The target is FlhC, a flagellar transcriptional regulator from Photobacterium, or possibly one domain of it. The binder is a 112-residue nanobody. Both are numbered sequentially along the chains shown, not by an antibody scheme.

Target sequence: MNRKVLIYGKRTRHIKRICQIYEMADLGATKKLLTMLFRIDCAMEASLQLKKAKFRSGASWVSAGRNRRLHANIIYYYYCNCSPENIDFHRAVNLDELIAVARLYKINFNNELADINRIHSMFVALFNGEIITARCDKCGLNHIYNDAYTYNYKTCPFCMGGSKANYKEKKFLPFD

Starting nanobody: EVQLVESGGGLVQAGGSLRLSCVASGINIEFNVMAWYRQPPGNERDWVATILGRFTSYADSVKGRFTVSRDNAKNTLYLQMNSLEPEDTATYYCWDGGNDIWGQGTLVTVSS

Backbone model:
């Protein structure tokens, strides 16, 4: 009879799930995101003091201007470092990878242009093929863009070609 | 506050070498997009090189002669410039892509 082993296994998995919920809440996860991913009772919801959405939902932000495109590609790089072997477009979102990427982005950029909710939407869009990769003809670096918003794919976010008509980018040097 | 301070520019003869440094504070360059740009006298700013993690890329005009690198312990970005030519004469700028911050620049003059 393995009731002790089964109970221990359930407790260990339960503790990990609770830790993930609180980590994601600390990173700014909304009620909508957490209830999509977990079973959260009323007492836990109250204790988390979940914040309202800071950003609009979805993955359109990935292509919405130069700064957001650049930050989306930094977040993509963080993901590639967490999962270095390959990108699998039909893979489910791994919560430990999501938390790690969202934490690293928060530490380095204080959730300026995205939070864990936007990063989750970006990963879903990446894995379902809405966000695709392209190689820049000029610099050779791979970058992502949202295929549904291709009108914003005029410039590479890394090599900063000349001005493009579709973006209001800084062109002047600080010393002009 | 984020600051970038370039150094290592100067006068060098054609065929020579220089190493530029960009010391960053207020950010962690390991987890950021960093780049070098240059502005030749009387011309617009041109992209030179980009680094993001292990990935590096170069403009065609400098490929094979210039190498971008970073020292994470010193939070410092480098540009090693070899086989310098007079057309490499420019003010070189370090750029923090994530915060859209530029350094003050360091002048490189290549004489024939």
């Amino acid at each position: 009879m393995n009731r002790k082993v089964l109970i221990y296994g359930k407790r260990t998995r339960h503790i990990k799930r609770i830790c993930q919920i609180y980590e994601m809440a600390d990173l700014g996860a909304t009620k909508k995101l957490l209830t999509m991913l977990f079973r959260i009772d009323c007492a836990m919801e109250a204790s988390l003091q979940l914040k309202k959405a800071k950003f609009r939902s979805g993955a359109s932000w990935v292509s919405a201007g130069r700064n957001r495109r650049l930050h989306a590609n930094i977040i993509y790089y963080y993901y590639c470092n967490c999962s270095p072997e390959n990108i699998d477009f039909h893979r489910a979102v791994n919560l430990d990878e999501l938390i790690a990427v969202a934490r690293l982005y928060k530490i380095n950029f204080n959730n300026e242009l995205a939070d864990i909710n936007r990063i989750h939407s970006m990963f879903v869009a990446l894995f379902n093929g809405e966000i695709i990769t392209a190689r820049c003809d000029k610099c050779g670096l791979n970058h992502i863009y949202n295929d549904a918003y291709t009108y914003n794919y005029k410039t590479c976010p890394f090599c900063m070609g000349g001005s493009k008509a579709n973006y209001k980018e800084k062109k002047f040097l600080p010393f002009d | 506050e984020v600051q970038l301070v370039e150094s290592g520019g100067g006068l060098v003869q054609a065929g020579g070498s220089l190493r530029l440094s960009c010391v960053a504070s207020g950010i962690n360059i390991e987890f950021n997009v960093m780049a070098w740009y240059r502005q030749p006298p009387g011309n617009e700013r041109d992209w030179v090189a980009t680094i993001l993690g292990r990935f590096t890329s170069y403009a065609d005009s400098v490929k094979g002669r210039f190498t971008v690198s970073r020292d994470n312990a010193k939070n410092t970005l480098y540009l090693q410039m070899n086989s310098l030519e007079p057309e490499d004469t420019a003010t070189y700028y370090c750029w923090d892509g994530g915060n859209d911050i530029w350094g003050q620049g360091t002048l490189v003059t290549v004489s024939s």

The site on FlhC combines a helical surface, including Leu70, Ile74, Tyr77, Tyr78 and Asn81, with loops carrying Cys139, Phe158 and Cys159. All structures and binding outcomes here are computer predictions, not measurements. Each mutant is compared with the baseline, the best design so far.

## Threonine at 33

What does Val33Thr do in the nanobody's CDR1?

Prediction: Computed affinity falls sharply. Val33 nestles against the target's Leu70, Ile74 and Phe158, whereas the mutant has no reliable pose. Threonine has valine's shape but trades a methyl for a hydroxyl, which probably suits this greasy patch poorly.

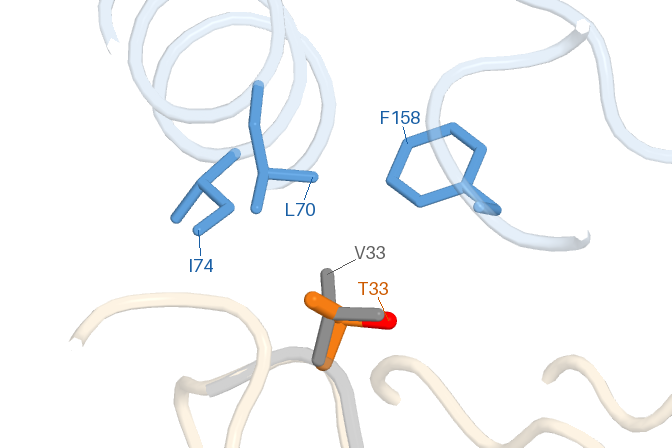
Val33Thr beside target Leu70, Ile74 and Phe158, with the old side chain gray, the new one orange and target residues blue. Dashes in these pictures mark polar contacts in a single prediction; the text follows the consensus of the predictions, so the two can differ.

## Positions 52 and 98

How does Leu52Asn + Gly98Met fare, with swaps in CDR2 and CDR3?

Prediction: The calculation strongly disfavors it and cannot place the nanobody confidently. In the baseline, Leu52 lies against target Tyr77 and Phe158, and Gly98's backbone hydrogen-bonds to target His71. Either lost hydrophobic packing or crowding at 98 could be responsible.

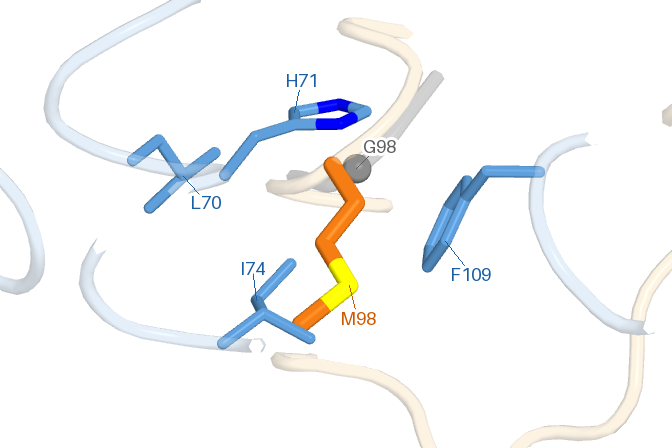
Gly98Met, overlaid on the baseline pose, with target Leu70, His71, Ile74 and Phe109.

## Arginine at 53

What follows from Gly53Arg in CDR2?

Prediction: The swap is computed to be highly unfavorable. Gly53 only grazes target Tyr77, while arginine rests against target Asn81. The added contact does not explain the drop, though a long, charged side chain may be hard to accommodate here.

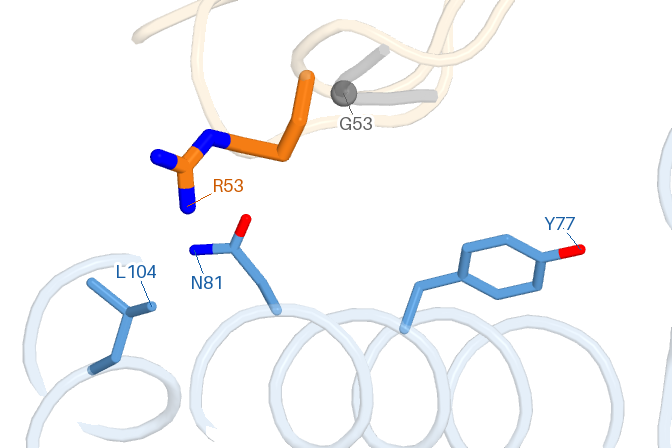
Gly53Arg with target Tyr77, Asn81 and Leu104.

## Leucine at 95

What happens with Trp95Leu in CDR3?

Prediction: Modelled affinity drops steeply. Tryptophan touches both Leu70 on the target's helix and Met160 on its loop, but leucine holds no consistent contact. Although hydrophobic, it seems too small to span that gap.

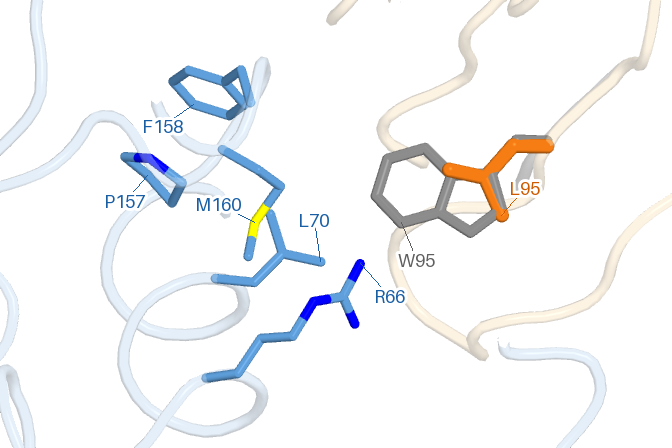
Trp95Leu with target Arg66, Leu70, Pro157, Phe158 and Met160.

## Valine at 99

How does Asn99Val affect CDR3?

Prediction: It is heavily disfavored by the calculation. Asn99 merely brushes target Phe109, and valine makes no lasting contact. Elsewhere, the nanobody's Thr50 loses its hydrogen bond to the backbone of target Phe158. The effect may be indirect, since local contacts explain little.

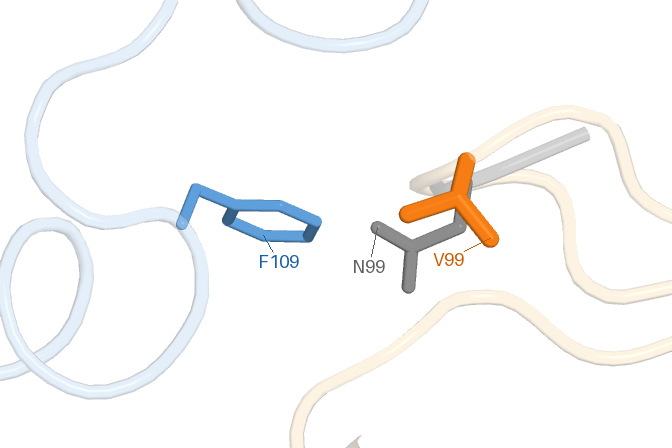
Asn99Val with target Phe109.

## Leucine at 32

What comes of Asn32Leu in CDR1?

Prediction: Computed affinity falls. Leucine keeps asparagine's contact with target Phe109 and adds Asn108, while the nanobody gains contacts with target Cys80 and a hydrogen bond from Tyr37 to the target's Phe158 backbone. However, Val33 leaves target Leu70, and Thr50 and Arg54 lose their hydrogen bonds to target Phe158 and Asn81. The losses apparently outweigh the gains.

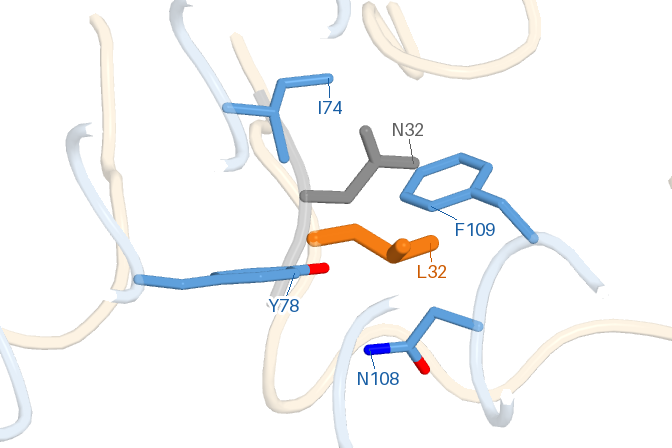
Asn32Leu with target Ile74, Tyr78, Asn108 and Phe109.

## Asparagine at 33

What is the effect of Val33Asn?

Prediction: Expected affinity plunges. Valine's packing against target Leu70, Ile74 and Phe158 gives way to an uncertain pose. As with threonine, burying a polar group among nonpolar side chains is the likely cost.

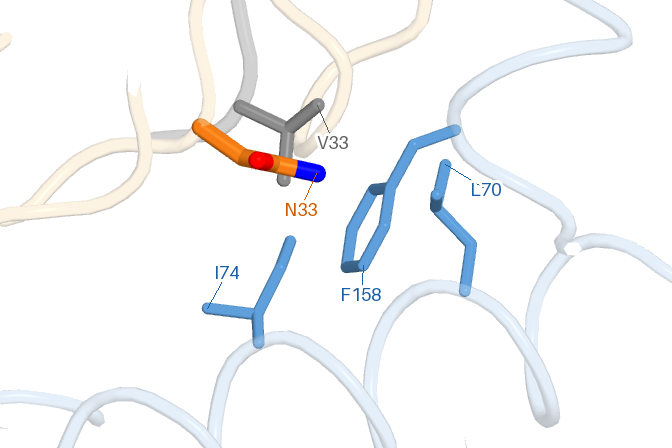
Val33Asn with target Leu70, Ile74 and Phe158.

## Positions 53 and 55

What does Gly53Ser + Phe55Tyr do in CDR2?

Prediction: Computed affinity rises, and this mutant becomes the baseline. Ser53 hydrogen-bonds to target Asn81, a bond glycine lacked, while Tyr55 keeps phenylalanine's packing against target Tyr77. A small hydroxyl may fit where arginine did not, but neither swap is tested alone, so the credit belongs to the pair.

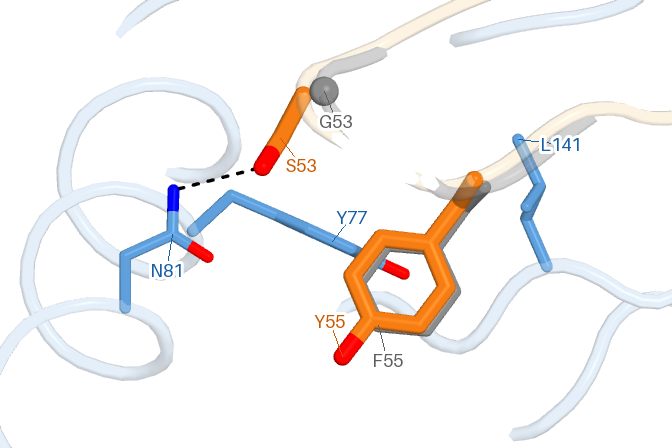
Gly53Ser + Phe55Tyr with target Tyr77, Asn81 and Leu141.

## Asparagine at 100

How does Asp100Asn in CDR3 compare?

Prediction: Modelled affinity is essentially unchanged, so Asp100 stays. Both side chains only skim target Arg66, suggesting the charge matters little in this pose. Added packing of the nanobody's Tyr37 and Trp102 against target Met160 brings no clear benefit.

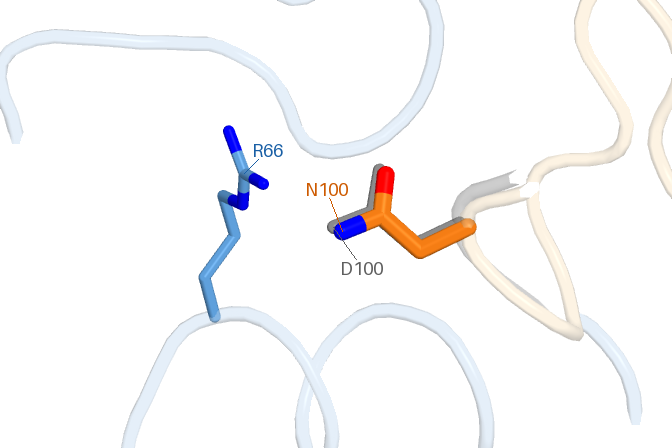
Asp100Asn with target Arg66.

## Positions 33 and 97

What happens when CDR1 and CDR3 change together in Val33Ala + Gly97Lys?

Prediction: The pair is computed to be very unfavorable, and no dependable pose emerges. Alanine would fill less of valine's hydrophobic patch, while lysine adds bulk and charge where glycine just grazed target Leu70. Their effects cannot be separated.

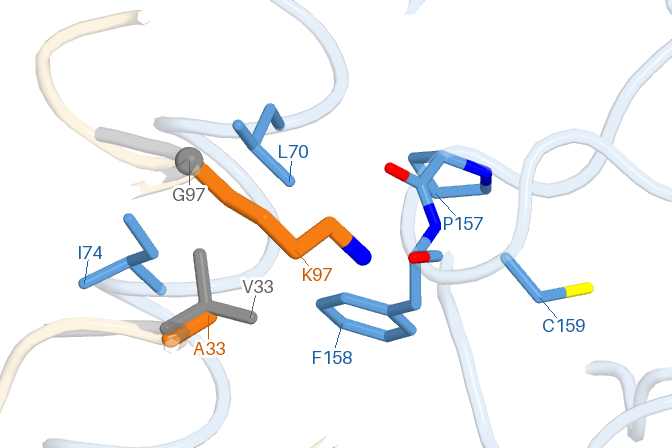
Val33Ala + Gly97Lys, overlaid on the baseline pose, with target Leu70, Ile74, Pro157, Phe158 and Cys159.

## Methionine at 52

How does Leu52Met fare in CDR2?

Prediction: The calculation favors it, and it joins the baseline. Leucine touches target Tyr77 and Phe158; methionine keeps Tyr77 and exchanges Phe158 for Ile74 and Tyr78. The nanobody's Trp95 also gains target Gly161. A longer, flexible nonpolar side chain plausibly settles better against the helix.

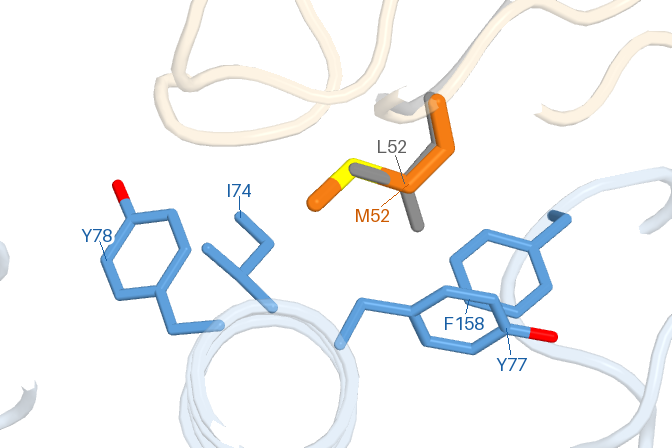
Leu52Met with target Ile74, Tyr77, Tyr78 and Phe158.

## Tyrosine at 100

What does Asp100Tyr do to this baseline?

Prediction: Computed affinity falls a long way. Asp100 now forms a salt bridge with target Arg66 and hydrogen bonds with Ser163. Tyrosine instead hydrogen-bonds to target Arg66 and Asn67 and packs against them and Leu70. The nanobody also loses Thr50's bond to target Phe158 and Trp95's contact with Gly161. Since neutral asparagine was tolerated earlier, bulk may matter as well as charge.

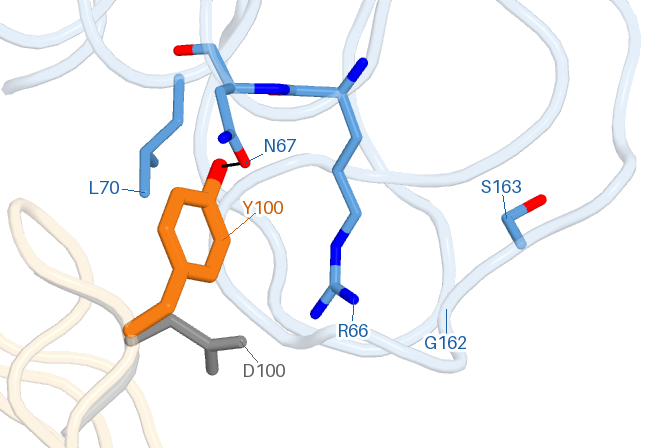
Asp100Tyr with target Arg66, Asn67, Leu70, Gly162 and Ser163.

## Tryptophan at 99

What follows from Asn99Trp?

Prediction: The swap is computed to be about neutral and is not kept. Asparagine hardly meets target Phe109 and Glu112, whereas tryptophan lies against Phe109, Phe172, Leu173 and Pro174. The nanobody's Tyr37 also gains packing and a backbone hydrogen bond with target Gly162. Why all this yields no gain is unclear.

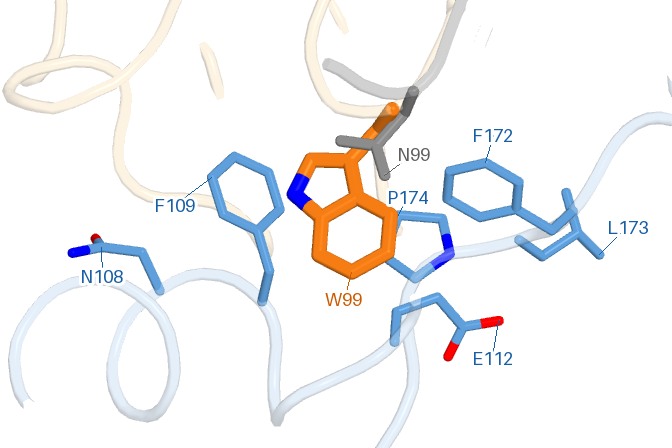
Asn99Trp with target Asn108, Phe109, Glu112, Phe172, Leu173 and Pro174.

## Glycine at 57

What is the effect of Ser57Gly in CDR2?

Prediction: Modelled affinity rises, and the swap is carried forward. Serine hydrogen-bonds to the target's Cys139 backbone and packs against Cys139 and Leu141; glycine scarcely reaches either. The nanobody's Tyr37 engages target Gly162, but it did so without benefit in Asn99Trp. Extra room or backbone freedom may help, though the contacts do not establish this.

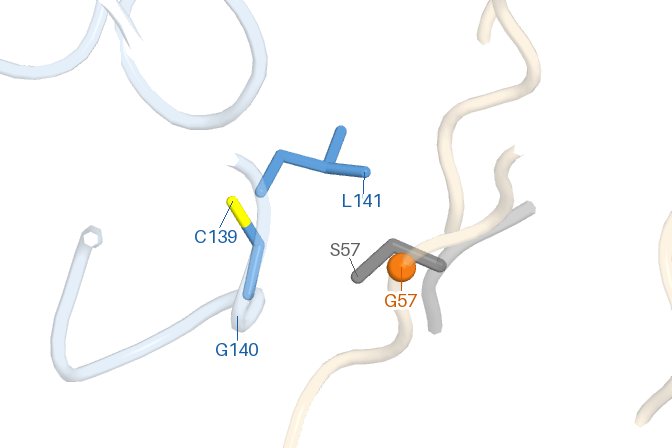
Ser57Gly with target Cys139, Gly140 and Leu141.

## Positions 50 and 55

How does Thr50Trp + Tyr55Leu fare in CDR2?

Prediction: It is strongly disfavored by the calculation, and the pose moves. Trp50 retains packing against target Leu141 and Phe158 and adds Cys139, but lacks threonine's hydrogen bond to the Phe158 backbone. Leu55 still touches target Tyr77, without an aromatic ring. Crowding, the missing bond or the lost ring could each contribute.

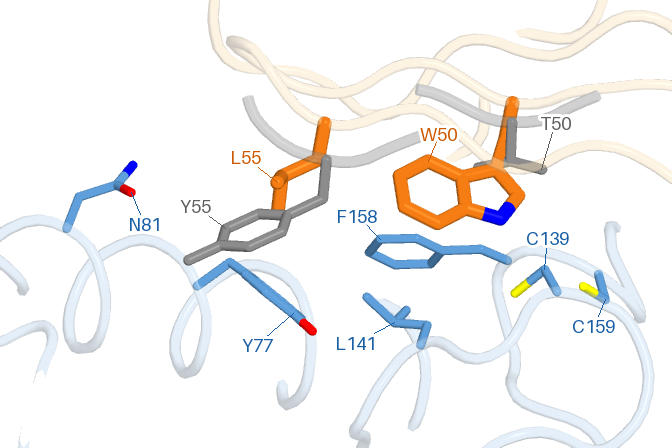
Thr50Trp + Tyr55Leu with target Tyr77, Asn81, Cys139, Leu141, Phe158 and Cys159.

## What the predictions favor

The best design carries Leu52Met + Gly53Ser + Phe55Tyr + Ser57Gly. Its interface is confidently modelled, and its predicted binding is far better than that of the starting nanobody.

Final nanobody: EVQLVESGGGLVQAGGSLRLSCVASGINIEFNVMAWYRQPPGNERDWVATIMSRYTGYADSVKGRFTVSRDNAKNTLYLQMNSLEPEDTATYYCWDGGNDIWGQGTLVTVSS

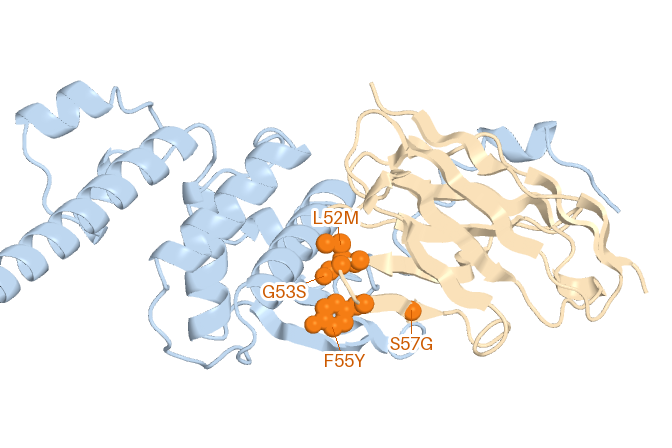
The whole final complex, with the target pale blue, the nanobody pale orange and side chains that differ from the start as orange spheres.

The predictions favor well-fitted nonpolar side chains against FlhC's hydrophobic surface: the nanobody's Val33 on target Ile74 and Phe158, Met52 on Ile74, Tyr77 and Tyr78, and large Trp95 between Leu70 and the Gly161–Gly162 loop. The nanobody's Phe31, never varied, covers target Tyr78 and Leu104, and its framework Tyr37, Arg45 and Trp47 add contacts with the target's Gly162, Glu169 and Cys139, respectively.

Around these, the model favors compact polar side chains: the nanobody's Thr50 bonding to the target's Phe158 backbone, Ser53 to Asn81 (favored together with Tyr55 on Tyr77), and Asp100 pairing with Arg66. It also prefers glycine to serine at nanobody position 57.

In the nanobody, the predictions argue against polar residues at 33, leucine at 32 or 95, arginine at 53, valine at 99 and tyrosine at 100. Enlarging Thr50, Gly97 or Gly98 is suspect, though tested only alongside other swaps. Extra contacts alone do not ensure higher predicted affinity, especially when Thr50's hydrogen bond is lost.